# Shaping a minibinder against ethanolamine-phosphate cytidylyltransferase

A methionine, with its long, flexible, sulfur-bearing side chain, lies in a strand of ethanolamine-phosphate cytidylyltransferase, our target. Nearby are loops and a helix with both oily and charged residues. What should a 66-residue minibinder offer such a surface?

Target sequence: MSETKGQKRVYVDMVGDLWHYGHVNFCRQAKALGDYLIVGICKDEDVTGYKRAPILHGHERVASAEGCKYVDEVLYDDVPLVVTKEFIEKHRIDIVAHGSDFDTAKLEKYYKAPMDLGIFQMLPYTGGISTTEILTRIRDGGHLDHITKKDG

Starting binder: NEITEFRIALYGPMAAFVNGADLEELREDLRKAVKNPKMRKFFEEHSRLQPDFKELLDEAIAAAAQ

A model of the two together, with the target as the first chain:
């Protein structure tokens, strides 16, 4: 039985809301760590307890990620909150990557197994763009004025 | 616990490295950490680290041997 070498499988998870070039850059960098990029899109039921609910529904966020040329596979139903050794083995994941916003307690809670296995890597975010930044521009830039001006 | 301390000592500097932190400060932090033999062993066992950061870590381990 020959040992198969070469294809490194990289896993990242994200909310993937209001897909923008920051998501594209992150996926490009993640893909560059290996050969095959798996993106886990956080399920609607898992994100509503954290922060602001996503703007796009789960299936819309999945479709957005599937359209990115650096993304080879998108997971949704199987995406866990905690990245366990069992999940890593199931998907034959060689590298788990995450944004470089370091919150020790959260990373320990959700990414302990990749860190212990020595396969956890961090990637920088693209500055100047985020879902919050997009929402701020919409709120402050007058982009809604013509929508609310209806004869009624 | 002790393993949590080792993770913080490794991934804290890694996050700082990715975010453009001062390399000499990172080298000093890593050198201090690897003086603990258990922490040095934990660091050495993490072979799939980002290559540029791995280089920084290997330098600190080598310096601690002097």
């Amino acid at each position: 039985m020959s040992e198969t070498k070469g294809q490194k499988r990289v896993y990242v998870d994200m909310v993937g809301d209001l897909w923008h070039y920051g998501h594209v850059n992150f996926c490009r960098q993640a893909k560059a760590l290996g050969d095959y990029l798996i993106v886990g899109i956080c399920k609607d039921e898992d994100v509503t307890g954290y922060k602001r609910a996503p703007i796009l529904h789960g299936h819309e966020r999945v479709a957005s990620a599937e359209g990115c040329k650096y993304v080879d596979e998108v997971l949704y139903d199987d995406v866990p909150l905690v990245v366990t050794k069992e999940f890593i083995e199931k998907h034959r994941i060689d590298i788990v990557a995450h944004g470089s916003d370091f919150d020790t307690a959260k990373l320990e809670k959700y990414y302990k197994a990749p860190m212990d296995l020595g396969i956890f890597q961090m990637l920088p975010y693209t500055g100047g763009i985020s879902t919050t930044e997009i929402l701020t521009r919409i709120r402050d830039g007058g982009h809604l004025d013509h929508i609310t001006k209806k004869d009624g | 616990n002790e393993i949590t301390e080792f993770r913080i000592a490794l991934y804290g500097p890694m996050a700082a490295f990715v975010n453009g932190a001062d390399l000499e400060e990172l080298r000093e932090d890593l050198r201090k950490a690897v003086k603990n033999p258990k922490m040095r062993k934990f660091f050495e066992e993490h072979s799939r680290l980002q290559p540029d950061f791995k280089e920084l870590l290997d330098e600190a381990i080598a310096a601690a041997a002097q």

All structures and effects on binding here are computed, and none has been measured. Mutations are always in the binder, and each mutant is compared with the reference, the best design so far. We begin with the starting binder, which has no reliable placement on the target.

## T4K, M14Y and Q50W

Problem: What happens with T4->K/M14->Y/Q50->W, two changes in helix 1 and one in a loop?

Solution: The mutant is predicted to weaken binding. It adds a positive charge and two aromatic side chains, but neither design docks convincingly, so contacts cannot tell us why.

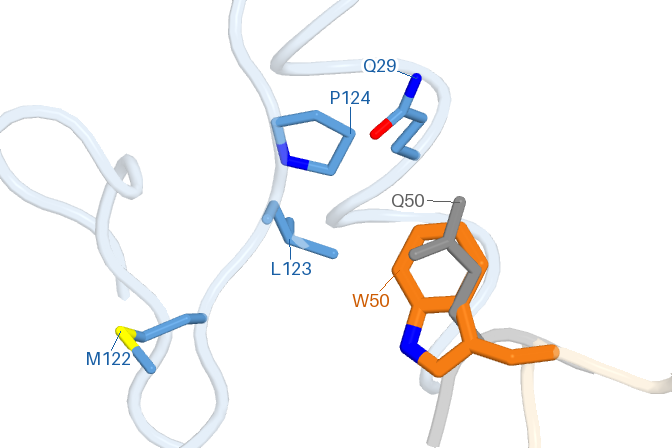
Q50->W near target Q29, M122, L123 and P124, with the old binder laid onto the new pose; old side chains are gray, new ones orange and target residues blue. Dashes in these pictures mark polar contacts in a single prediction; the discussion ignores those that don't recur across predictions.

## L49V

Problem: Does shortening a loop side chain with L49->V matter?

Solution: Predicted binding is essentially unchanged. Valine keeps the position hydrophobic, the placement stays uncertain, and we keep the starting design.

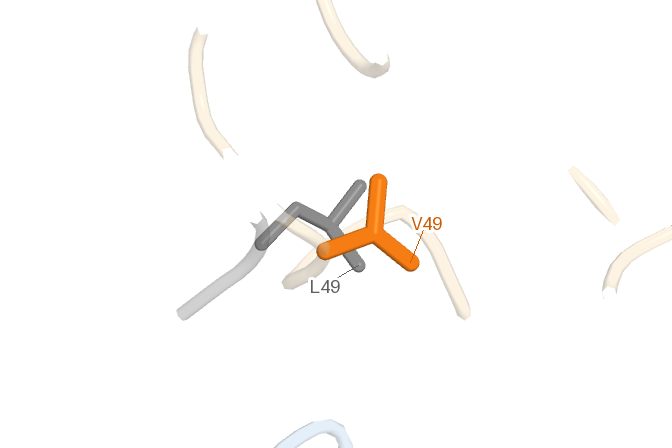
L49->V, with no target residue near enough to draw.

## M14I

Problem: What does M14->I, a branched side chain for a flexible one, do in helix 1?

Solution: It makes no appreciable difference to predicted binding. There is still no dependable interface to interpret, and the reference stands.

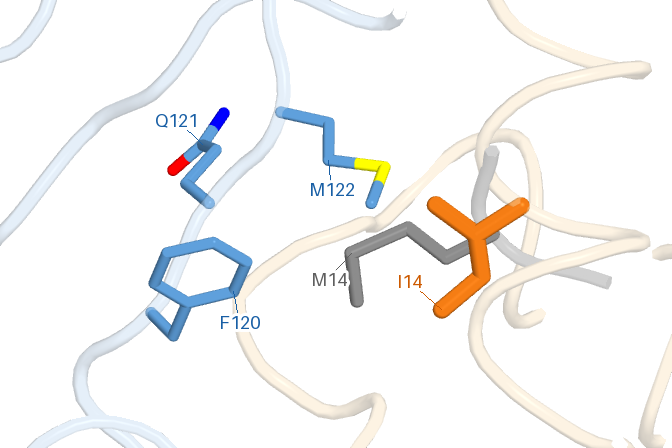
M14->I beside target F120, Q121 and M122.

## T4R, G12A and L49V

Problem: How does T4->R/G12->A/L49->V fare?

Solution: This combination is predicted to strengthen binding and becomes the reference. A credible pose appears, in which binder R4 lies against target E108 and forms a salt bridge with it. Binder A12 rests on target T104, while V49 grazes target G118 and Q121.

Arginine complements the acidic side chain, and alanine generally steadies a helix better than glycine. L49->V changed little alone, so the helix mutations plausibly matter, but we cannot divide the credit.

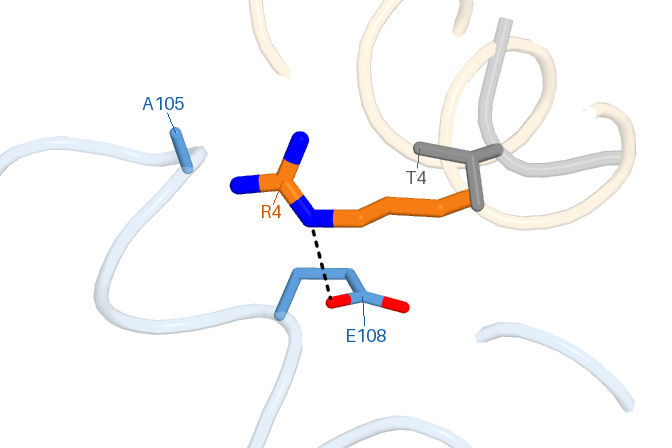
T4->R with target A105 and E108.

## I8V, Y11P and R48Y

Problem: What follows from I8->V/Y11->P/R48->Y, in helix 1 and the loop?

Solution: Binding is predicted to weaken sharply, and the pose becomes unreliable. In the reference, I8 meets target A105, Y11 lies across target M115, F120 and M122, and R48 only brushes target G118. Proline is the leading suspect, since it removes an aromatic ring from a hydrophobic patch and interrupts helical hydrogen bonding. It is not tested alone, however.

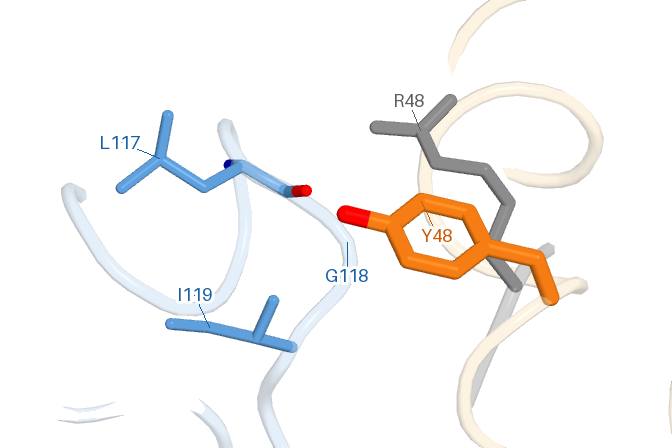
R48->Y near target L117, G118 and I119, with the mutant laid onto the earlier pose.

## F42I and R48A

Problem: What if we shrink two side chains with F42->I/R48->A?

Solution: The pair is predicted to weaken binding, leaving no trustworthy placement. F42, in helix 3, only skims target M115 and D116 in the reference, as R48 does target G118. Such light contacts explain little, though phenylalanine may also support the binder's own fold.

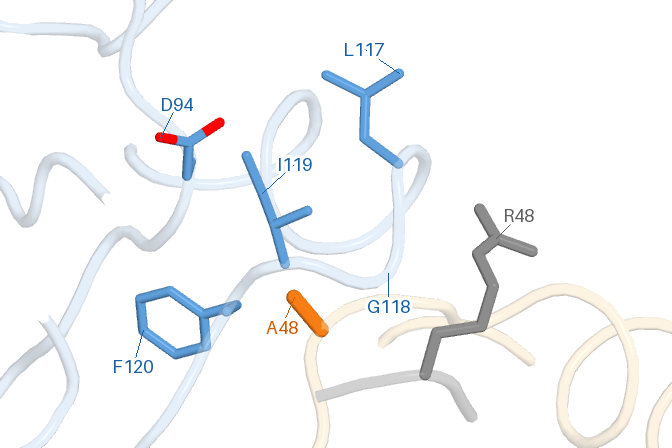
R48->A near target D94 and L117 to F120, with the mutant laid onto the earlier pose.

## K54H and A64L

Problem: Both positions in K54->H/A64->L belong to helix 4. What do you expect?

Solution: The predicted result is much weaker binding, with no settled pose. Neither original residue holds a persistent contact with the target, so the interface offers no explanation.

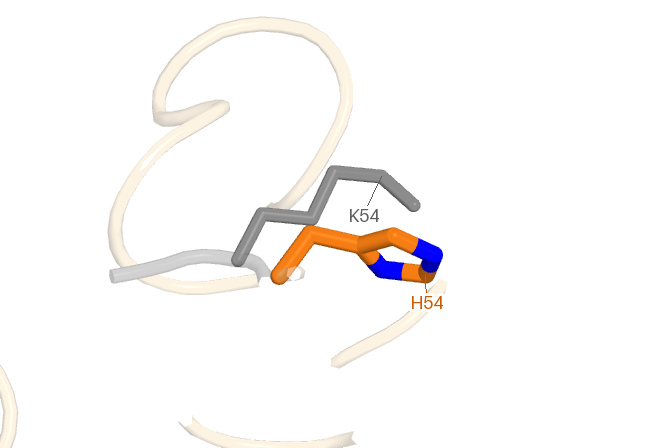
K54->H, with the mutant laid onto the earlier pose and no target residue near enough to draw.

## D29K, R48K and K54H

Problem: What about D29->K/R48->K/K54->H, spread over helix 2, the loop and helix 4?

Solution: Together they are predicted to strengthen binding, and we carry all three forward. None of the new side chains steadily contacts the target, and position 48 gives up its glancing contact with target G118.

The differences appear elsewhere. Binder Y11 gains a hydrogen bond to the backbone of target F120, I8 reaches target E108, and Q50 settles against target M122 as A15 eases away from it. The effect seems indirect. Notice that K54->H is tolerated here, which casts suspicion on A64->L in the previous mutant.

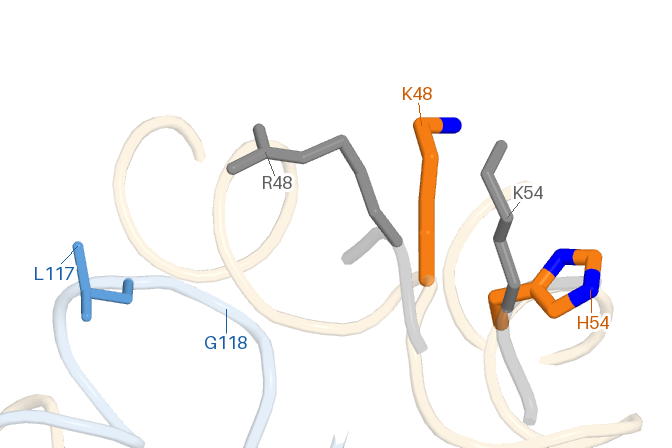
R48->K/K54->H with target L117 and G118.

## A15H and F42N

Problem: How do the polar replacements A15->H/F42->N behave?

Solution: They are predicted to weaken binding greatly, and the docking becomes uncertain. In the reference, A15 just reaches target S100 and M122, and F42 skims target D116. A rigid, polar ring may fit poorly beside the methionine, or losing F42 may unsettle the fold. Both mutants lacking F42 fare worse, though each carries another change.

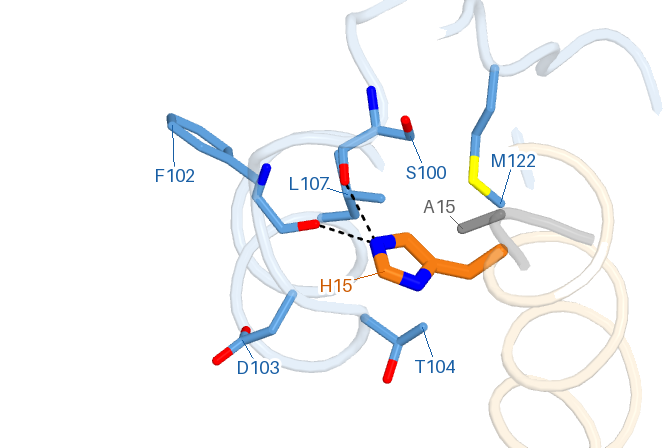
A15->H among target S100, F102, D103, T104, L107 and M122.

## R4Q, A15M and V49E

Problem: What is the effect of R4->Q/A15->M/V49->E?

Solution: Predicted binding falls steeply, and no reliable pose remains. Glutamine cannot reproduce R4's salt bridge to target E108. Glutamate puts a charge where V49 nestles against target G118, I119 and F120, a largely nonpolar stretch. Either could be costly, so we learn little about methionine in place of the lightly touching A15.

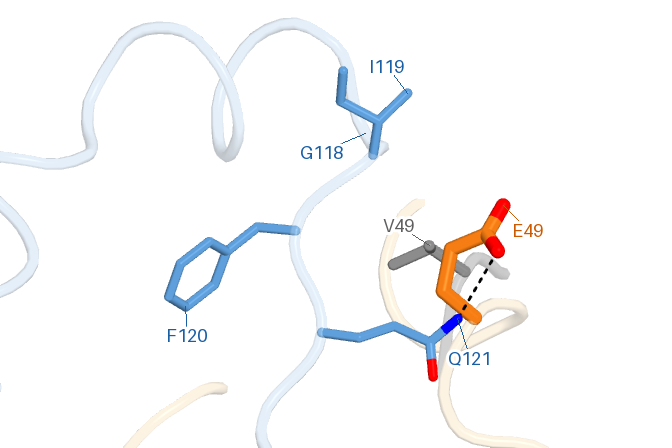
V49->E beside target G118, I119, F120 and Q121.

## R4I, V18I and Q50H

Problem: Now consider R4->I/V18->I/Q50->H. Which way does it go?

Solution: This mutant is predicted to weaken binding severely and cannot be placed with confidence. Isoleucine at position 4 has no charge to offer target E108. V18 already fits against target S100, M122, L123 and P124, where extra bulk may crowd. Q50 lies against target M122 and hydrogen-bonds to its backbone, an arrangement histidine may not match. Any of these could contribute.

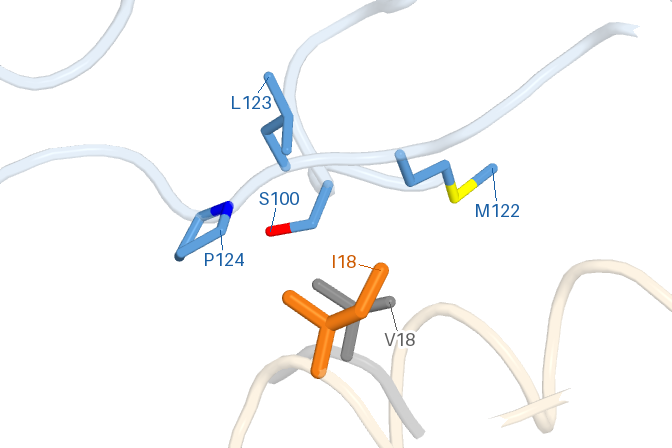
V18->I with target S100, M122, L123 and P124.

## R7L, A12Q and A15V

Problem: What happens to the interface with R7->L/A12->Q/A15->V, all in helix 1?

Solution: A large loss of binding is predicted, along with loss of a dependable pose. Binder R7 runs along target E108, K112 and M115 and forms salt bridges with target E108 and D116. Leucine keeps some hydrocarbon but none of the charge. That is the likeliest cause, since A12 and A15 make only light contacts, though their larger replacements could also interfere.

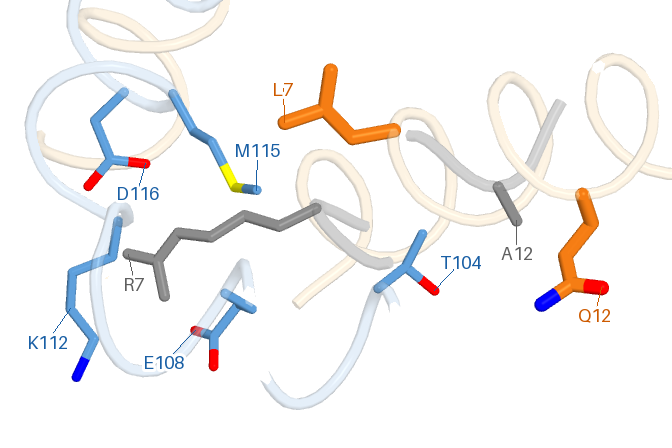
R7->L/A12->Q near target T104, E108, K112, M115 and D116, with the mutant laid onto the earlier pose.

## E45M

Problem: What does E45->M, which removes a charge from helix 3, do by itself?

Solution: It is predicted to weaken binding. E45 grazes target G118, whereas methionine finds no lasting partner. Binder H46 gains hydrogen bonds to the backbone of target M115 and G118, and A15 closes on target M122. But Y11 loses its hydrogen bond to target F120, I8 leaves target E108, and H46 no longer rests on target D116. Apparently the new contacts do not repay the lost ones.

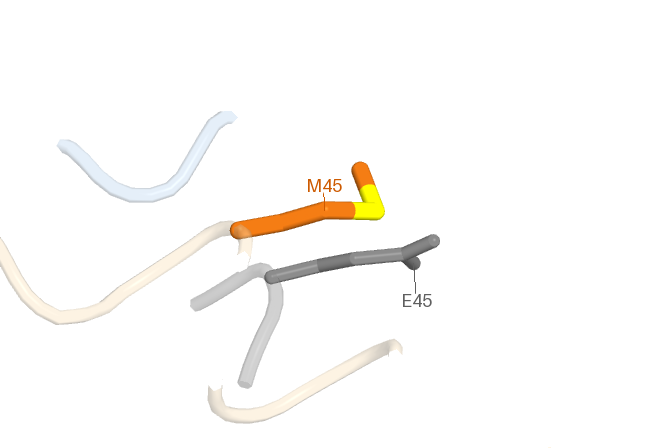
E45->M, with no target residue near enough to draw.

## R7E and V18M

Problem: How does the target receive R7->E/V18->M?

Solution: Binding is predicted to become far weaker, with no convincing pose. Glutamate brings a negative charge to where arginine paired with target E108 and D116, so repulsion is plausible. Methionine may also be too long for V18's niche by target M122 and P124. The two effects cannot be separated.

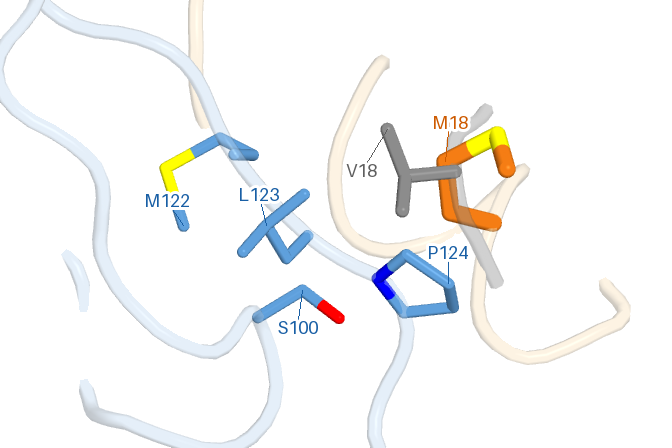
V18->M near target S100, M122, L123 and P124, with the mutant laid onto the earlier pose.

## A15I and D58N

Problem: What do you predict for A15->I/D58->N, in helices 1 and 4?

Solution: These mutations are predicted to strengthen binding, giving a new reference. Where alanine hardly reached the target, I15 sits against target S100, L107 and M122. Binder Q50 also picks up target Q121, while I8 loses target A105 and E108.

Position 58 has no steady contact in either form, so better hydrophobic filling at 15 is the natural, if unproven, explanation. The earlier valine and methionine mutants do not contradict it, because each also removed a salt-bridging arginine.

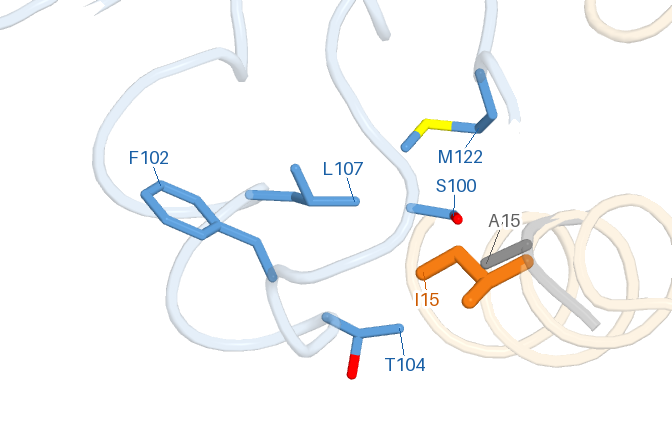
A15->I among target S100, F102, T104, L107 and M122.

## M14I

Problem: What does M14->I do in the present reference?

Solution: Here it is predicted to strengthen binding, and we keep it. Both side chains lie against target M122, and binder Q50 loses its contact with target Q121, so the contacts do not explain the gain. The less flexible isoleucine may cost less to hold in place. The same mutation was neutral in the starting binder, perhaps because there was no settled interface to refine.

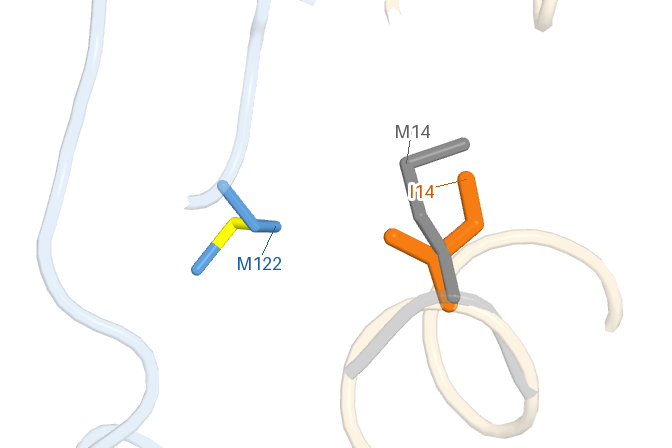
M14->I beside target M122.

## I15A, E24D and V49L

Problem: Where does I15->A/E24->D/V49->L take us?

Solution: It is predicted to weaken binding substantially, although a pose survives. A15 keeps target M122 but loses S100 and L107. L49 keeps target I119 and the backbone hydrogen bond to Q121, but loses G118 and F120. Position 24, in helix 2, stays out of steady contact.

Binder Q50 also leaves target M122, while I8 and A12 gain target A105 and T104, respectively. Poorer packing at 15 and 49 is the likely cost, even though leucine and valine were indistinguishable before a pose emerged.

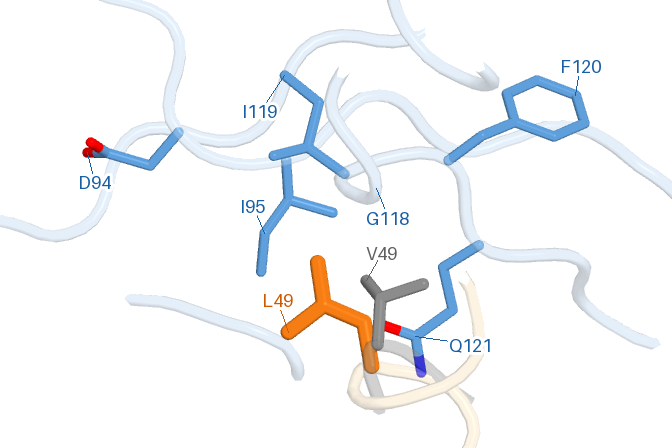
V49->L with target D94, I95 and G118 to Q121.

## R4E, I8V and V49R

Problem: What comes of R4->E/I8->V/V49->R?

Solution: A steep drop in binding is predicted. Binder E4 still touches target E108, but like charges replace the salt bridge, and R7 no longer lies against that glutamate. R49 meets target I95 and I119 and retains the backbone hydrogen bond to Q121, yet it loses G118 and F120 and approaches the positive target K8.

V8 touches target T104 as I8 did, and I15 gains target D103. The charge mismatches and the lost loop packing are the most plausible causes.

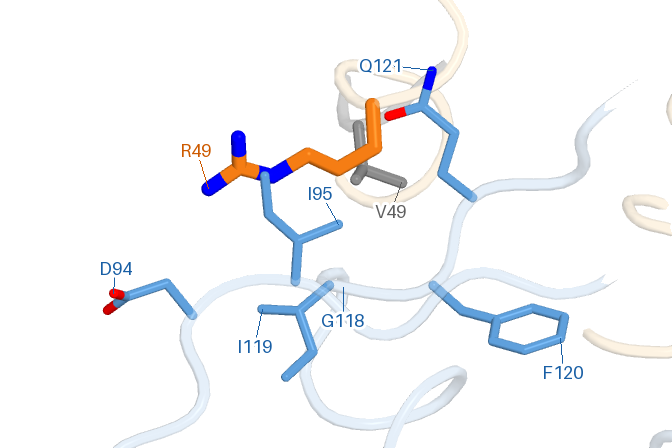
V49->R with target D94, I95 and G118 to Q121.

## What this target wants

The best design carries T4->R/G12->A/M14->I/A15->I/D29->K/R48->K/L49->V/K54->H/D58->N. It has a confidently modelled interface and is predicted to bind far better than the starting binder.

Final binder: NEIREFRIALYAPIIAFVNGADLEELREKLRKAVKNPKMRKFFEEHSKVQPDFHELLNEAIAAAAQ

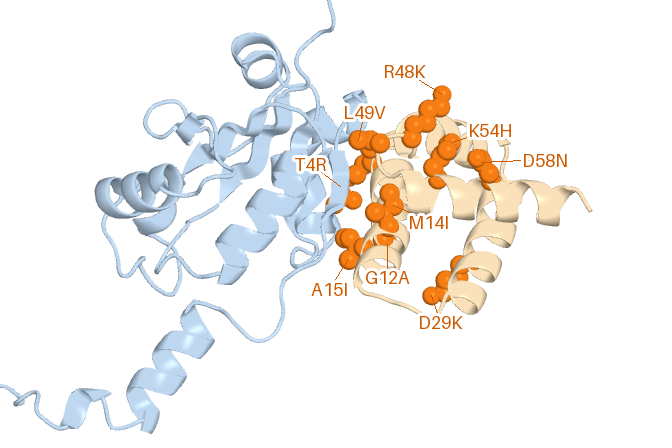
The whole final complex, with the target pale blue, the binder pale orange and side chains that differ from the start as orange spheres.

The predictions favor a first helix that is positive near its beginning and hydrophobic further along. Binder R4 pairs with target E108, and R7 with both E108 and D116, while I8 rests on target T104. Binder Y11, I14, I15 and V18 gather around target M122. Tyrosine also covers target M115 and hydrogen-bonds to the F120 backbone, I15 reaches target L107, and the compact V18 fits beside target P124.

Polar contacts border this core. Binder N19 hydrogen-bonds to target S100, H46 to the backbone of target D116, and Q50 to that of target M122. In the loop, the predictions favor the small, nonpolar V49, which lies along target G118 to F120 and makes a backbone hydrogen bond to Q121.

They argue against removing or reversing the charges at binder positions 4 and 7, proline at 11, alanine at 15, larger side chains at 18, a charge at 49, and replacing F42 or E45. Only the E45 warning rests on a single mutation; the others are inferred from mutants carrying several.